# Sequence changes in a minibinder directed at a nuclear transport factor 2 family protein

The target is a nuclear transport factor 2 family protein from Acetobacteraceae.

Target sequence: MAIDLPPPIAHFIETTNTGDTANFLNCFTADAFLADWGRNYQGKAGIARWNRSDNIGVHAYLVPLEVHMITTGYSVTIKVTGKGFNGVGTMKFQLQDNQIVGLIIE

Starting binder sequence: SLTPEERVAIIEELLRLAAEIINDPDFPDEDKRAQVARLADRFREVLANYRATGDPSYLTAARNPAIQTLEWIQELLRQQ

Predicted structure:
């Protein structure tokens, strides 16, 4: 039902919502990047830092509302609740070989 | 579409209201105070990056989060 997401994006959401930090990081390639409101994180080590400060570490819960293809991959509209940002944002995922190589959050 | 000055004004108002919560010793919900403080730090960083570089893309990336956070903080203040 609802939103049909590419597997790595679905896994990103599921591992966030269950607090599964190890499998969360496995969604990304080793050299993936993440940009969150212009703050940049490089590689799994950087993304792990973001996960602690802004995602699982602040008990983020993500509900996908809409997905569509864009030139660089997939744009997902996500409702976020938790101890950090609460509201609706956009996550733009760049994928390669069933993994996330880039994530831009706006 | 908002100008960079208008986007800065939204963030400045957000930070002003956040300070009312952060600095209020009688604010009843310590978890919400901590959440507001965390968000305020993020928006201060957005402004600092914009002011240091002159690059409005920092304001663009934070536009929707800033509006929503301002509204959320306003609601917190109304509820007490």
């Amino acid at each position: 039902m609802a939103i049909d997401l590419p597997p790595p994006i679905a896994h990103f959401i599921e591992t966030t919502n269950t607090g599964d930090t190890a499998n969360f990081l496995n969604c990304f390639t080793a050299d993936a990047f993440l940009a969150d409101w212009g703050r940049n994180y490089q590689g799994k080590a950087g993304i792990a830092r973001w996960n602690r400060s802004d995602n699982i570490g602040v008990h983020a819960y993500l509900v996908p509302l809409e997905v569509h293809m864009i030139t660089t991959g997939y744009s997902v509209t996500i409702k976020v609740t938790g101890k950090g940002f609460n509201g609706v944002g956009t996550m733009k995922f760049q994928l390669q070989d069933n993994q996330i190589v880039g994530l831009i959050i706006e | 579409s908002l100008t960079p000055e208008e986007r800065v004004a939204i963030i400045e108002e957000l930070l002003r209201l956040a300070a009312e919560i952060i600095n209020d010793p009688d604010f009843p919900d310590e978890d919400k105070r901590a959440q507001v403080a965390r968000l305020a730090d993020r928006f201060r960083e957005v402004l600092a990056n914009y002011r240091a570089t002159g690059d409005p893309s920092y304001l663009t990336a934070a536009r929707n989060p800033a509006i929503q956070t301002l509204e959320w903080i306003q609601e917190l203040l109304r509820q007490q």

All structures and binding outcomes described here are computed predictions, and none comes from an experiment.

## 1. Position 45

The first step mutates E to D at position 45, in the binder's second helix, and the variant is predicted to bind better than the starting design. D45 keeps the salt bridge that E45 makes with target R39 and also packs against that arginine. The shorter side chain may hold the charge pair closer to the helix. This variant becomes the parent sequence, the best design so far, on which the next mutations are made.

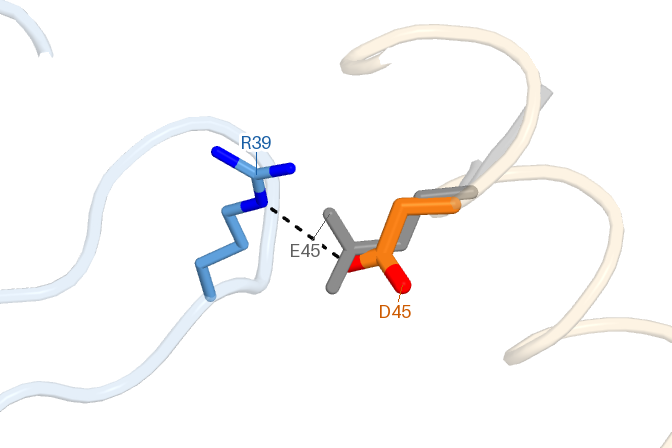
E to D at position 45 beside target R39, with the old side chain in gray, the new one in orange and target residues in blue, as in all close-ups. In every panel, a dashed line is a polar contact in that particular model; a bond that most other predictions lack is treated as absent in the text.

## 2. Positions 39 and 42

Following L to I at position 39 and R to L at position 42, the binder is expected to bind far less tightly. In the parent sequence, L39 rests on target F85, while R42 lies against target W37 and forms salt bridges with target D36 and D54. The variant has no reliably modelled placement. Leucine cannot pair with acids, a likely cost, but the branched isoleucine may also contribute. Both mutations are dropped.

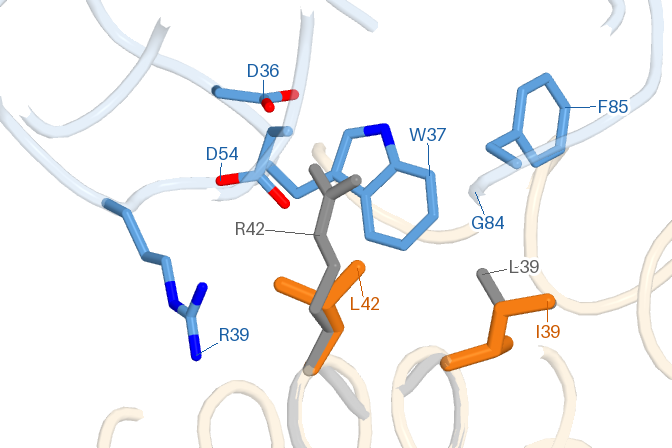
L to I at position 39 and R to L at position 42, overlaid on the parent's pose, with target D36, W37, D54 and F85.

## 3. Position 65

With P to R at position 65, in the third helix, the binder is a far stronger predicted hit. Like the proline, R65 packs on target W37, F85 and E106, but it adds a salt bridge to target D36 and a hydrogen bond to the backbone of target I105. Arginine appears to suit this site because its long stem covers aromatic surface while its charged tip reaches polar partners.

Nearby, binder R42 gives up D36 and bonds to the backbone of target S53, binder L39 reaches target W37, and binder D41 pairs with target R39. Binder A61 and D45 lose some packing. R65 joins D45 in the parent sequence.

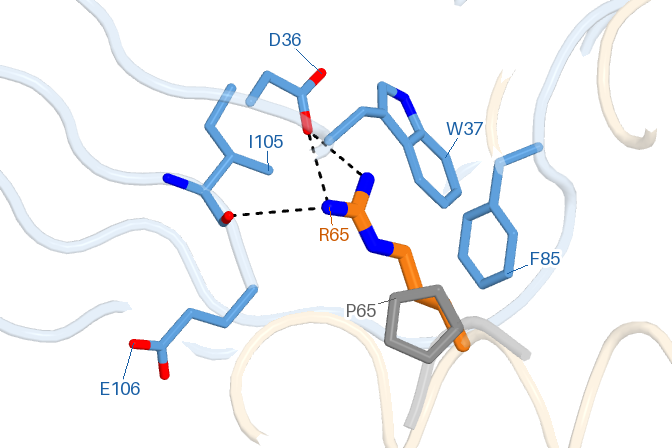
P to R at position 65, with target D36, W37, F85, I105 and E106.

## 4. Positions 61 and 62

Mutating A to Q at position 61 and A to V at position 62 is predicted to be of little consequence. Q61 only grazes the target, much as the alanine does. V62 packs on target W37, where A62 has no stable contact, but binder N49 loses a hydrogen bond to the backbone of target G38. The effects may offset each other or may all be small, and the parent sequence stands.

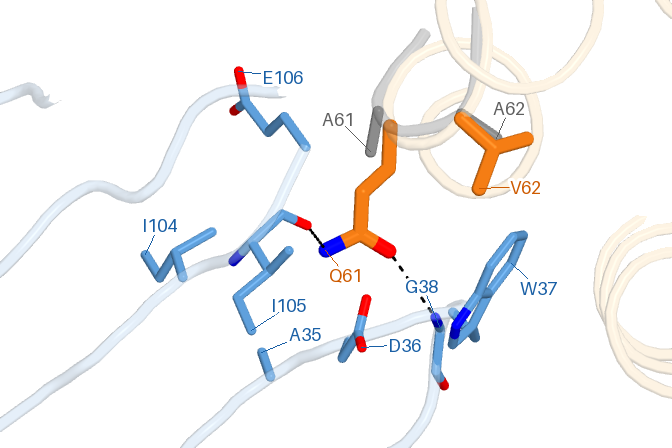
A to Q at position 61 and A to V at position 62, with target W37, G38, I105 and E106.

## 5. Position 42

In the variant with R to M at position 42, the modelled association is far weaker than in the parent sequence. R42 packs on target W37 and R39, bonds to the S53 backbone and pairs with D54. Methionine removes a positive charge from beside target R39, yet no dependable pose emerges. The polar bonds of the arginine therefore seem to outweigh any repulsion, and it stays.

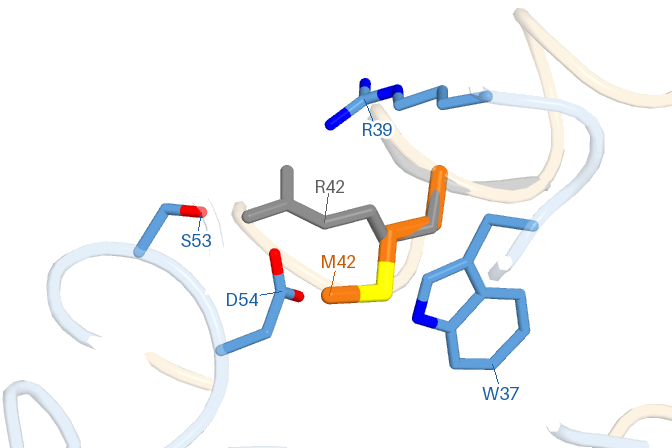
R to M at position 42, overlaid on the parent's pose, with target W37, R39, S53 and D54.

## 6. Position 65

With R to Y at position 65, the binder is predicted to bind much worse. Its position on the target becomes uncertain. Tyrosine could in principle lie against target W37 and F85, but its rigid, neutral ring cannot reproduce the salt bridge to target D36. R65 is retained.

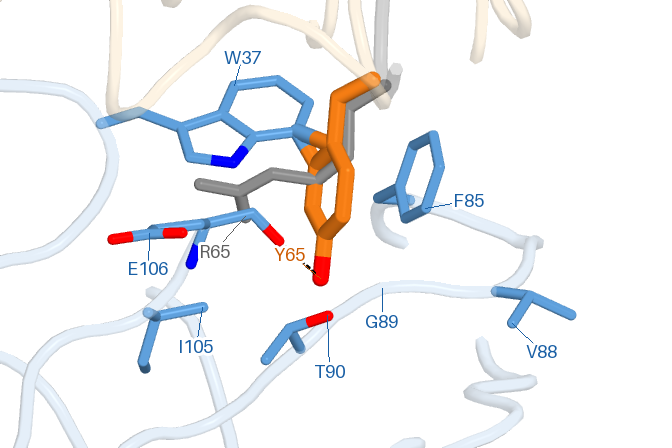
R to Y at position 65, with target W37, F85, I105 and E106.

## 7. Position 31

Following D to E at position 31, in the second helix, the binder is expected to bind about as tightly as the parent sequence. Either acid forms a salt bridge with target K83, a flexible loop lysine that can presumably accommodate both lengths. D31 remains.

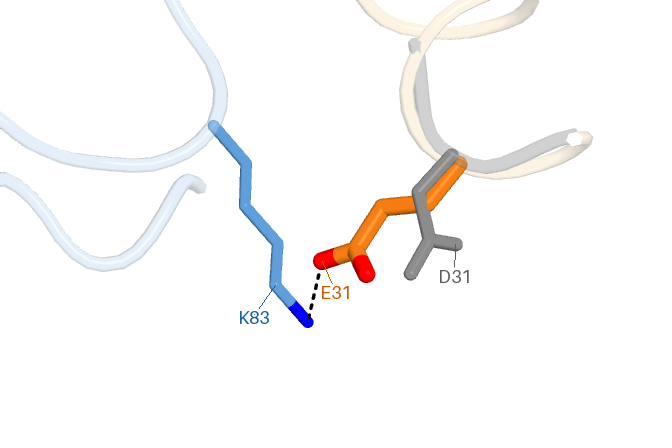
D to E at position 31, with target K83.

## 8. Positions 43 and 46

The binder with F to W at position 43 and V to I at position 46 is a far weaker predicted hit. Both original residues pack on target W37 from the second helix, and the variant has no well-defined binding mode. Each replacement is larger, which suggests crowding around the tryptophan, although either could be responsible. Neither is kept.

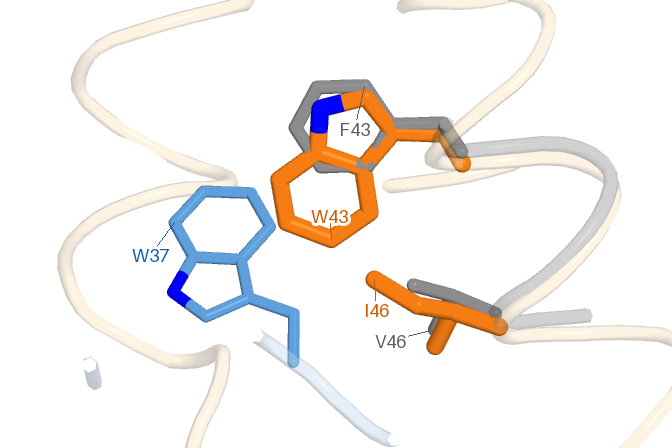
F to W at position 43 and V to I at position 46, with target W37.

## 9. Positions 45 and 62

Together, D to E at position 45 and A to V at position 62 are predicted to be beneficial. E45 preserves the salt bridge to target R39, and V62 adds hydrophobic packing on target W37. The binder meanwhile loses the links from its D41, R42 and N49 to target R39, S53 and G38, respectively.

The valine is a tempting explanation, but it brings no net gain alongside Q61 in step 4. Aspartate is favored at position 45 in step 1, though in a binder that still has P65. The gain can thus be assigned only to the pair, and the new parent sequence carries E45, V62 and R65.

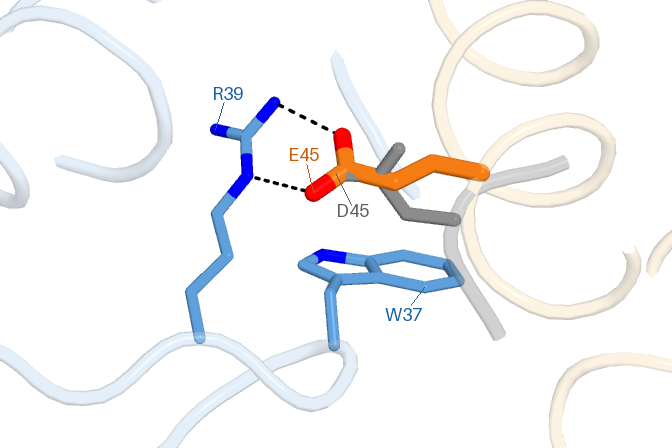
D to E at position 45, with target W37 and R39.

## 10. Position 45

In the variant with E to V at position 45, computed binding is far weaker. The salt bridge to target R39 is no longer possible, and the complex cannot be modelled with confidence. Since both acids work here, negative charge seems to matter more than length, perhaps partly because it offsets the closeness of binder R42 to target R39. E45 stays.

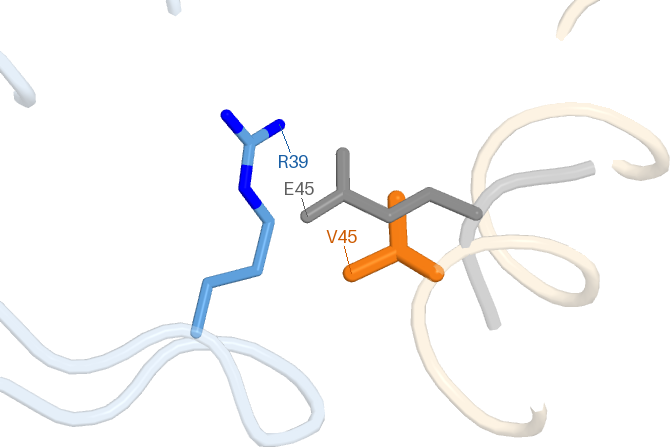
E to V at position 45, with target R39.

## 11. Position 61

With A to N at position 61, the binder is predicted to bind much worse. A61 only brushes target I105 and E106, N61 only brushes E106, and binder V46 loses its packing on target W37. These modest changes do not readily explain so large an effect. Asparagine is less favorable in a helix than alanine or the glutamine of step 4, which may play a part. A61 is kept.

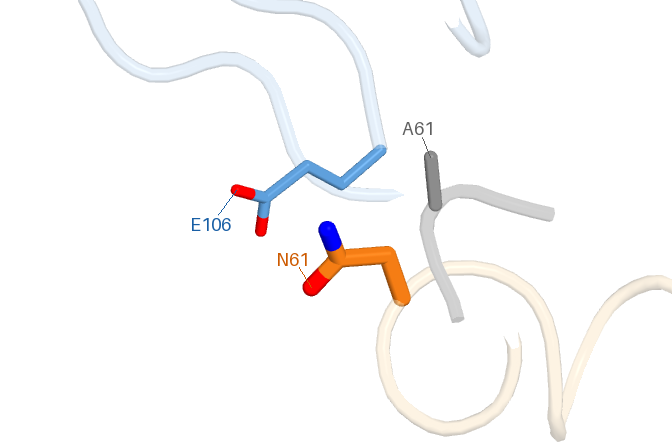
A to N at position 61, with target E106.

## 12. Position 65

Following R to P at position 65, the binder is expected to bind far less tightly. Proline still packs on target W37, F85 and E106 but lacks the bonds to D36 and I105. Binder R42 returns to target D36, evidently without compensating, and binder R38, V46 and Q68 lose packing. This reversal supports step 3, and R65 remains.

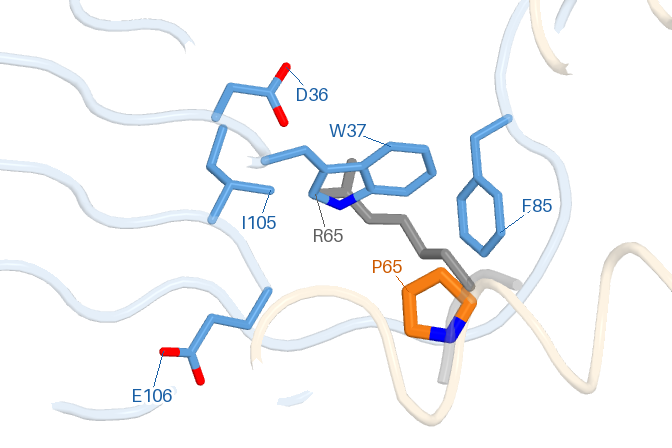
R to P at position 65, with target D36, W37, F85, I105 and E106.

## 13. Position 68

The binder with Q to N at position 68, in the third helix, is a weaker predicted hit. N68 keeps the packing on target F85 and V88 and the hydrogen bond to the V88 backbone, and also touches target G87. Binder R63 and N64 gain bonds to target E106, but binder R65 loses its bond to I105, and binder R38 and V46 lose packing. The shorter amide may reach V88 only by shifting the binder, so that the new contacts displace better ones. Q68 is retained.

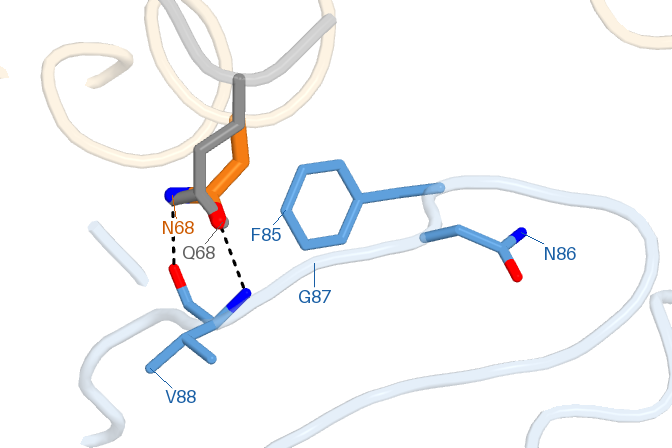
Q to N at position 68, with target F85, N86, G87 and V88.

## 14. Position 42

Mutating R to I at position 42 is predicted to be strongly detrimental. No trustworthy pose is found. Isoleucine offers hydrophobic surface for target W37 but nothing for target D54, consistent with the methionine result. The parent sequence is unchanged.

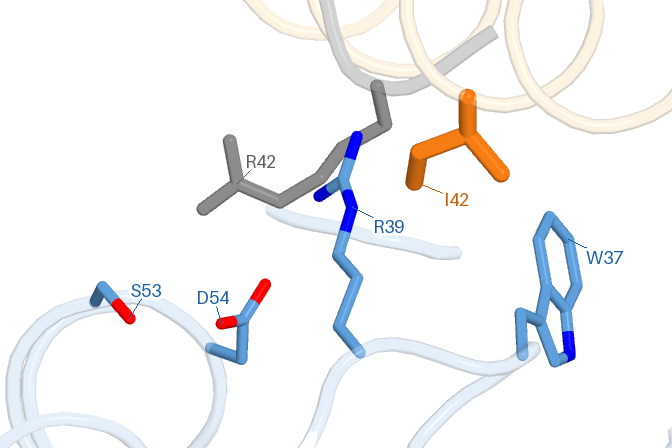
R to I at position 42, with target W37, R39, S53 and D54.

## 15. Position 65

In the variant with R to Q at position 65, the modelled interaction is far weaker. Q65 packs on target W37 and F85 and bonds to the backbone of E106 instead of I105, but it cannot form the salt bridge to D36. Binder R42 gains a bond to the D36 backbone, while binder R38, L39 and V46 lose packing. A neutral hydrogen-bond donor appears insufficient, and R65 stays.

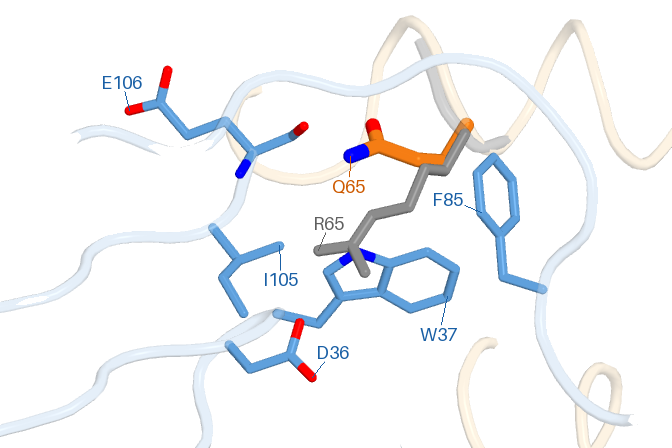
R to Q at position 65, with target D36, W37, F85, I105 and E106.

## 16. Position 69

With T to N at position 69, in the third helix, the binder is predicted to bind much worse. T69 makes only marginal contact with target F85, yet the variant has no settled placement. The contacts do not account for this, although an effect on the helix itself is possible. T69 is kept.

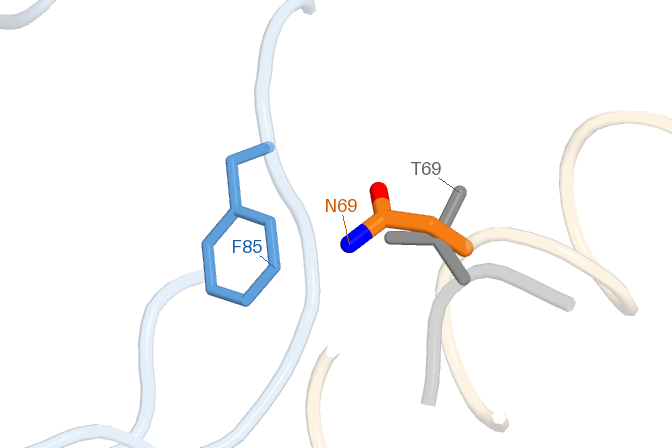
T to N at position 69, with target F85.

## 17. Position 65

Following R to M at position 65, the binder is expected to bind far less tightly. Methionine resembles the stem of arginine but lacks the tip that bonds to target D36 and I105, and the pose becomes unreliable. A flexible hydrophobic chain seems not to be enough, so the mutation is discarded.

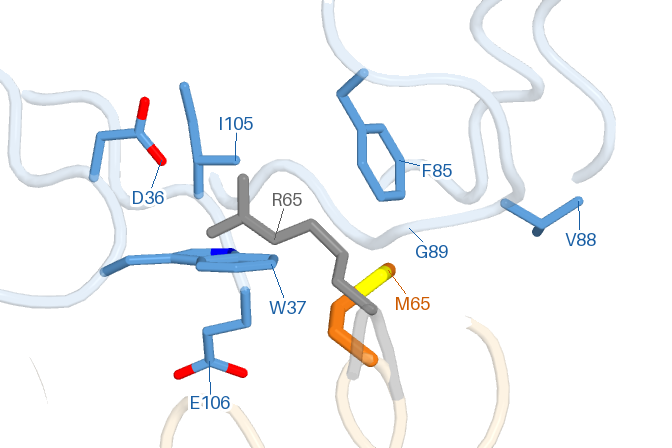
R to M at position 65, with target D36, W37, F85, I105 and E106.

## 18. Positions 62 and 65

The binder with V to I at position 62 and R to K at position 65 is a far weaker predicted hit. No convincing complex is obtained. Lysine retains the charge but may be unable to span target D36 and the I105 backbone as arginine does, while isoleucine may crowd target W37. The two effects cannot be separated, and both mutations are dropped.

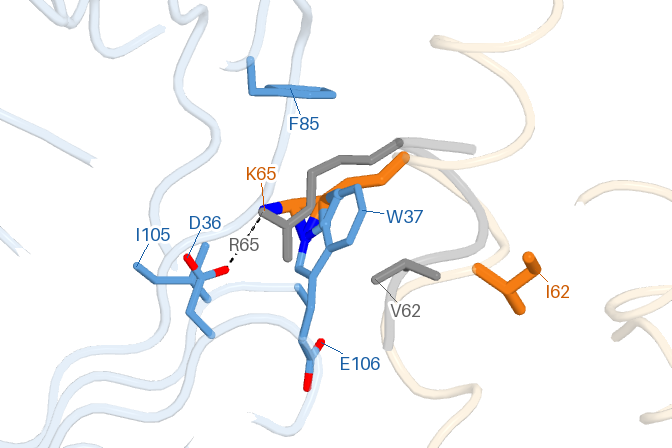
V to I at position 62 and R to K at position 65, with target D36, W37, F85, I105 and E106.

## 19. Positions 42 and 43

The combination of R to E at position 42 and F to Y at position 43 is predicted to be strongly detrimental. The binder's placement is again uncertain. Glutamate might attract target R39, but it would face the like charge of target D54, and tyrosine adds a hydroxyl where F43 packs on target W37. Either could contribute, and the parent sequence stands.

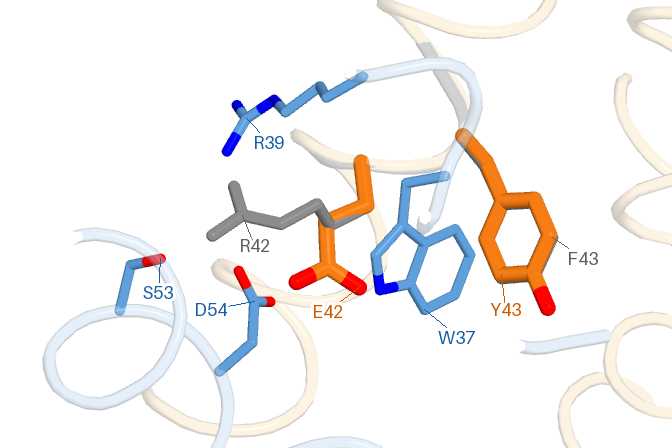
R to E at position 42 and F to Y at position 43, overlaid on the parent's pose, with target W37, R39, S53 and D54.

## The resulting design and what the target favors

The best design overall is that of step 9. It differs from the start by A to V at position 62 and P to R at position 65, has a confidently modelled interface, and is predicted to bind far better.

Final binder sequence: SLTPEERVAIIEELLRLAAEIINDPDFPDEDKRAQVARLADRFREVLANYRATGDPSYLTAVRNRAIQTLEWIQELLRQQ

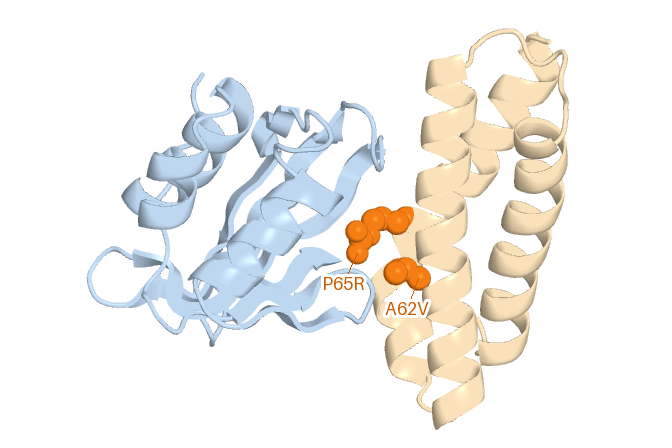
The whole final complex, with the target in pale blue, the binder in pale orange and the side chains that differ from the start as orange spheres.

The predictions favor a binder that surrounds target W37 with hydrophobic side chains, here L39, F43, V46 and V62, and flanks it with arginines. Binder R65 combines packing on target W37 and F85 with bonds to D36 and the I105 backbone, while binder R42 combines packing on W37 with a salt bridge to D54. Every variant that replaces either arginine is predicted to bind far worse.

Position 45 favors an acid facing target R39, with the better length possibly depending on the surrounding sequence, and position 31 accepts either acid. At position 68, glutamine is preferred to asparagine for meeting the backbone of target V88. Binder Q35, R38 and Y58 also contact the target's loops, but their preferences are untested.

The predictions argue against removing the charges at positions 42, 45 and 65, and against asparagine at positions 61 and 69, despite their minimal contact with the target. They also suggest caution in enlarging the residues already packed around target W37, although that evidence comes only from paired mutations.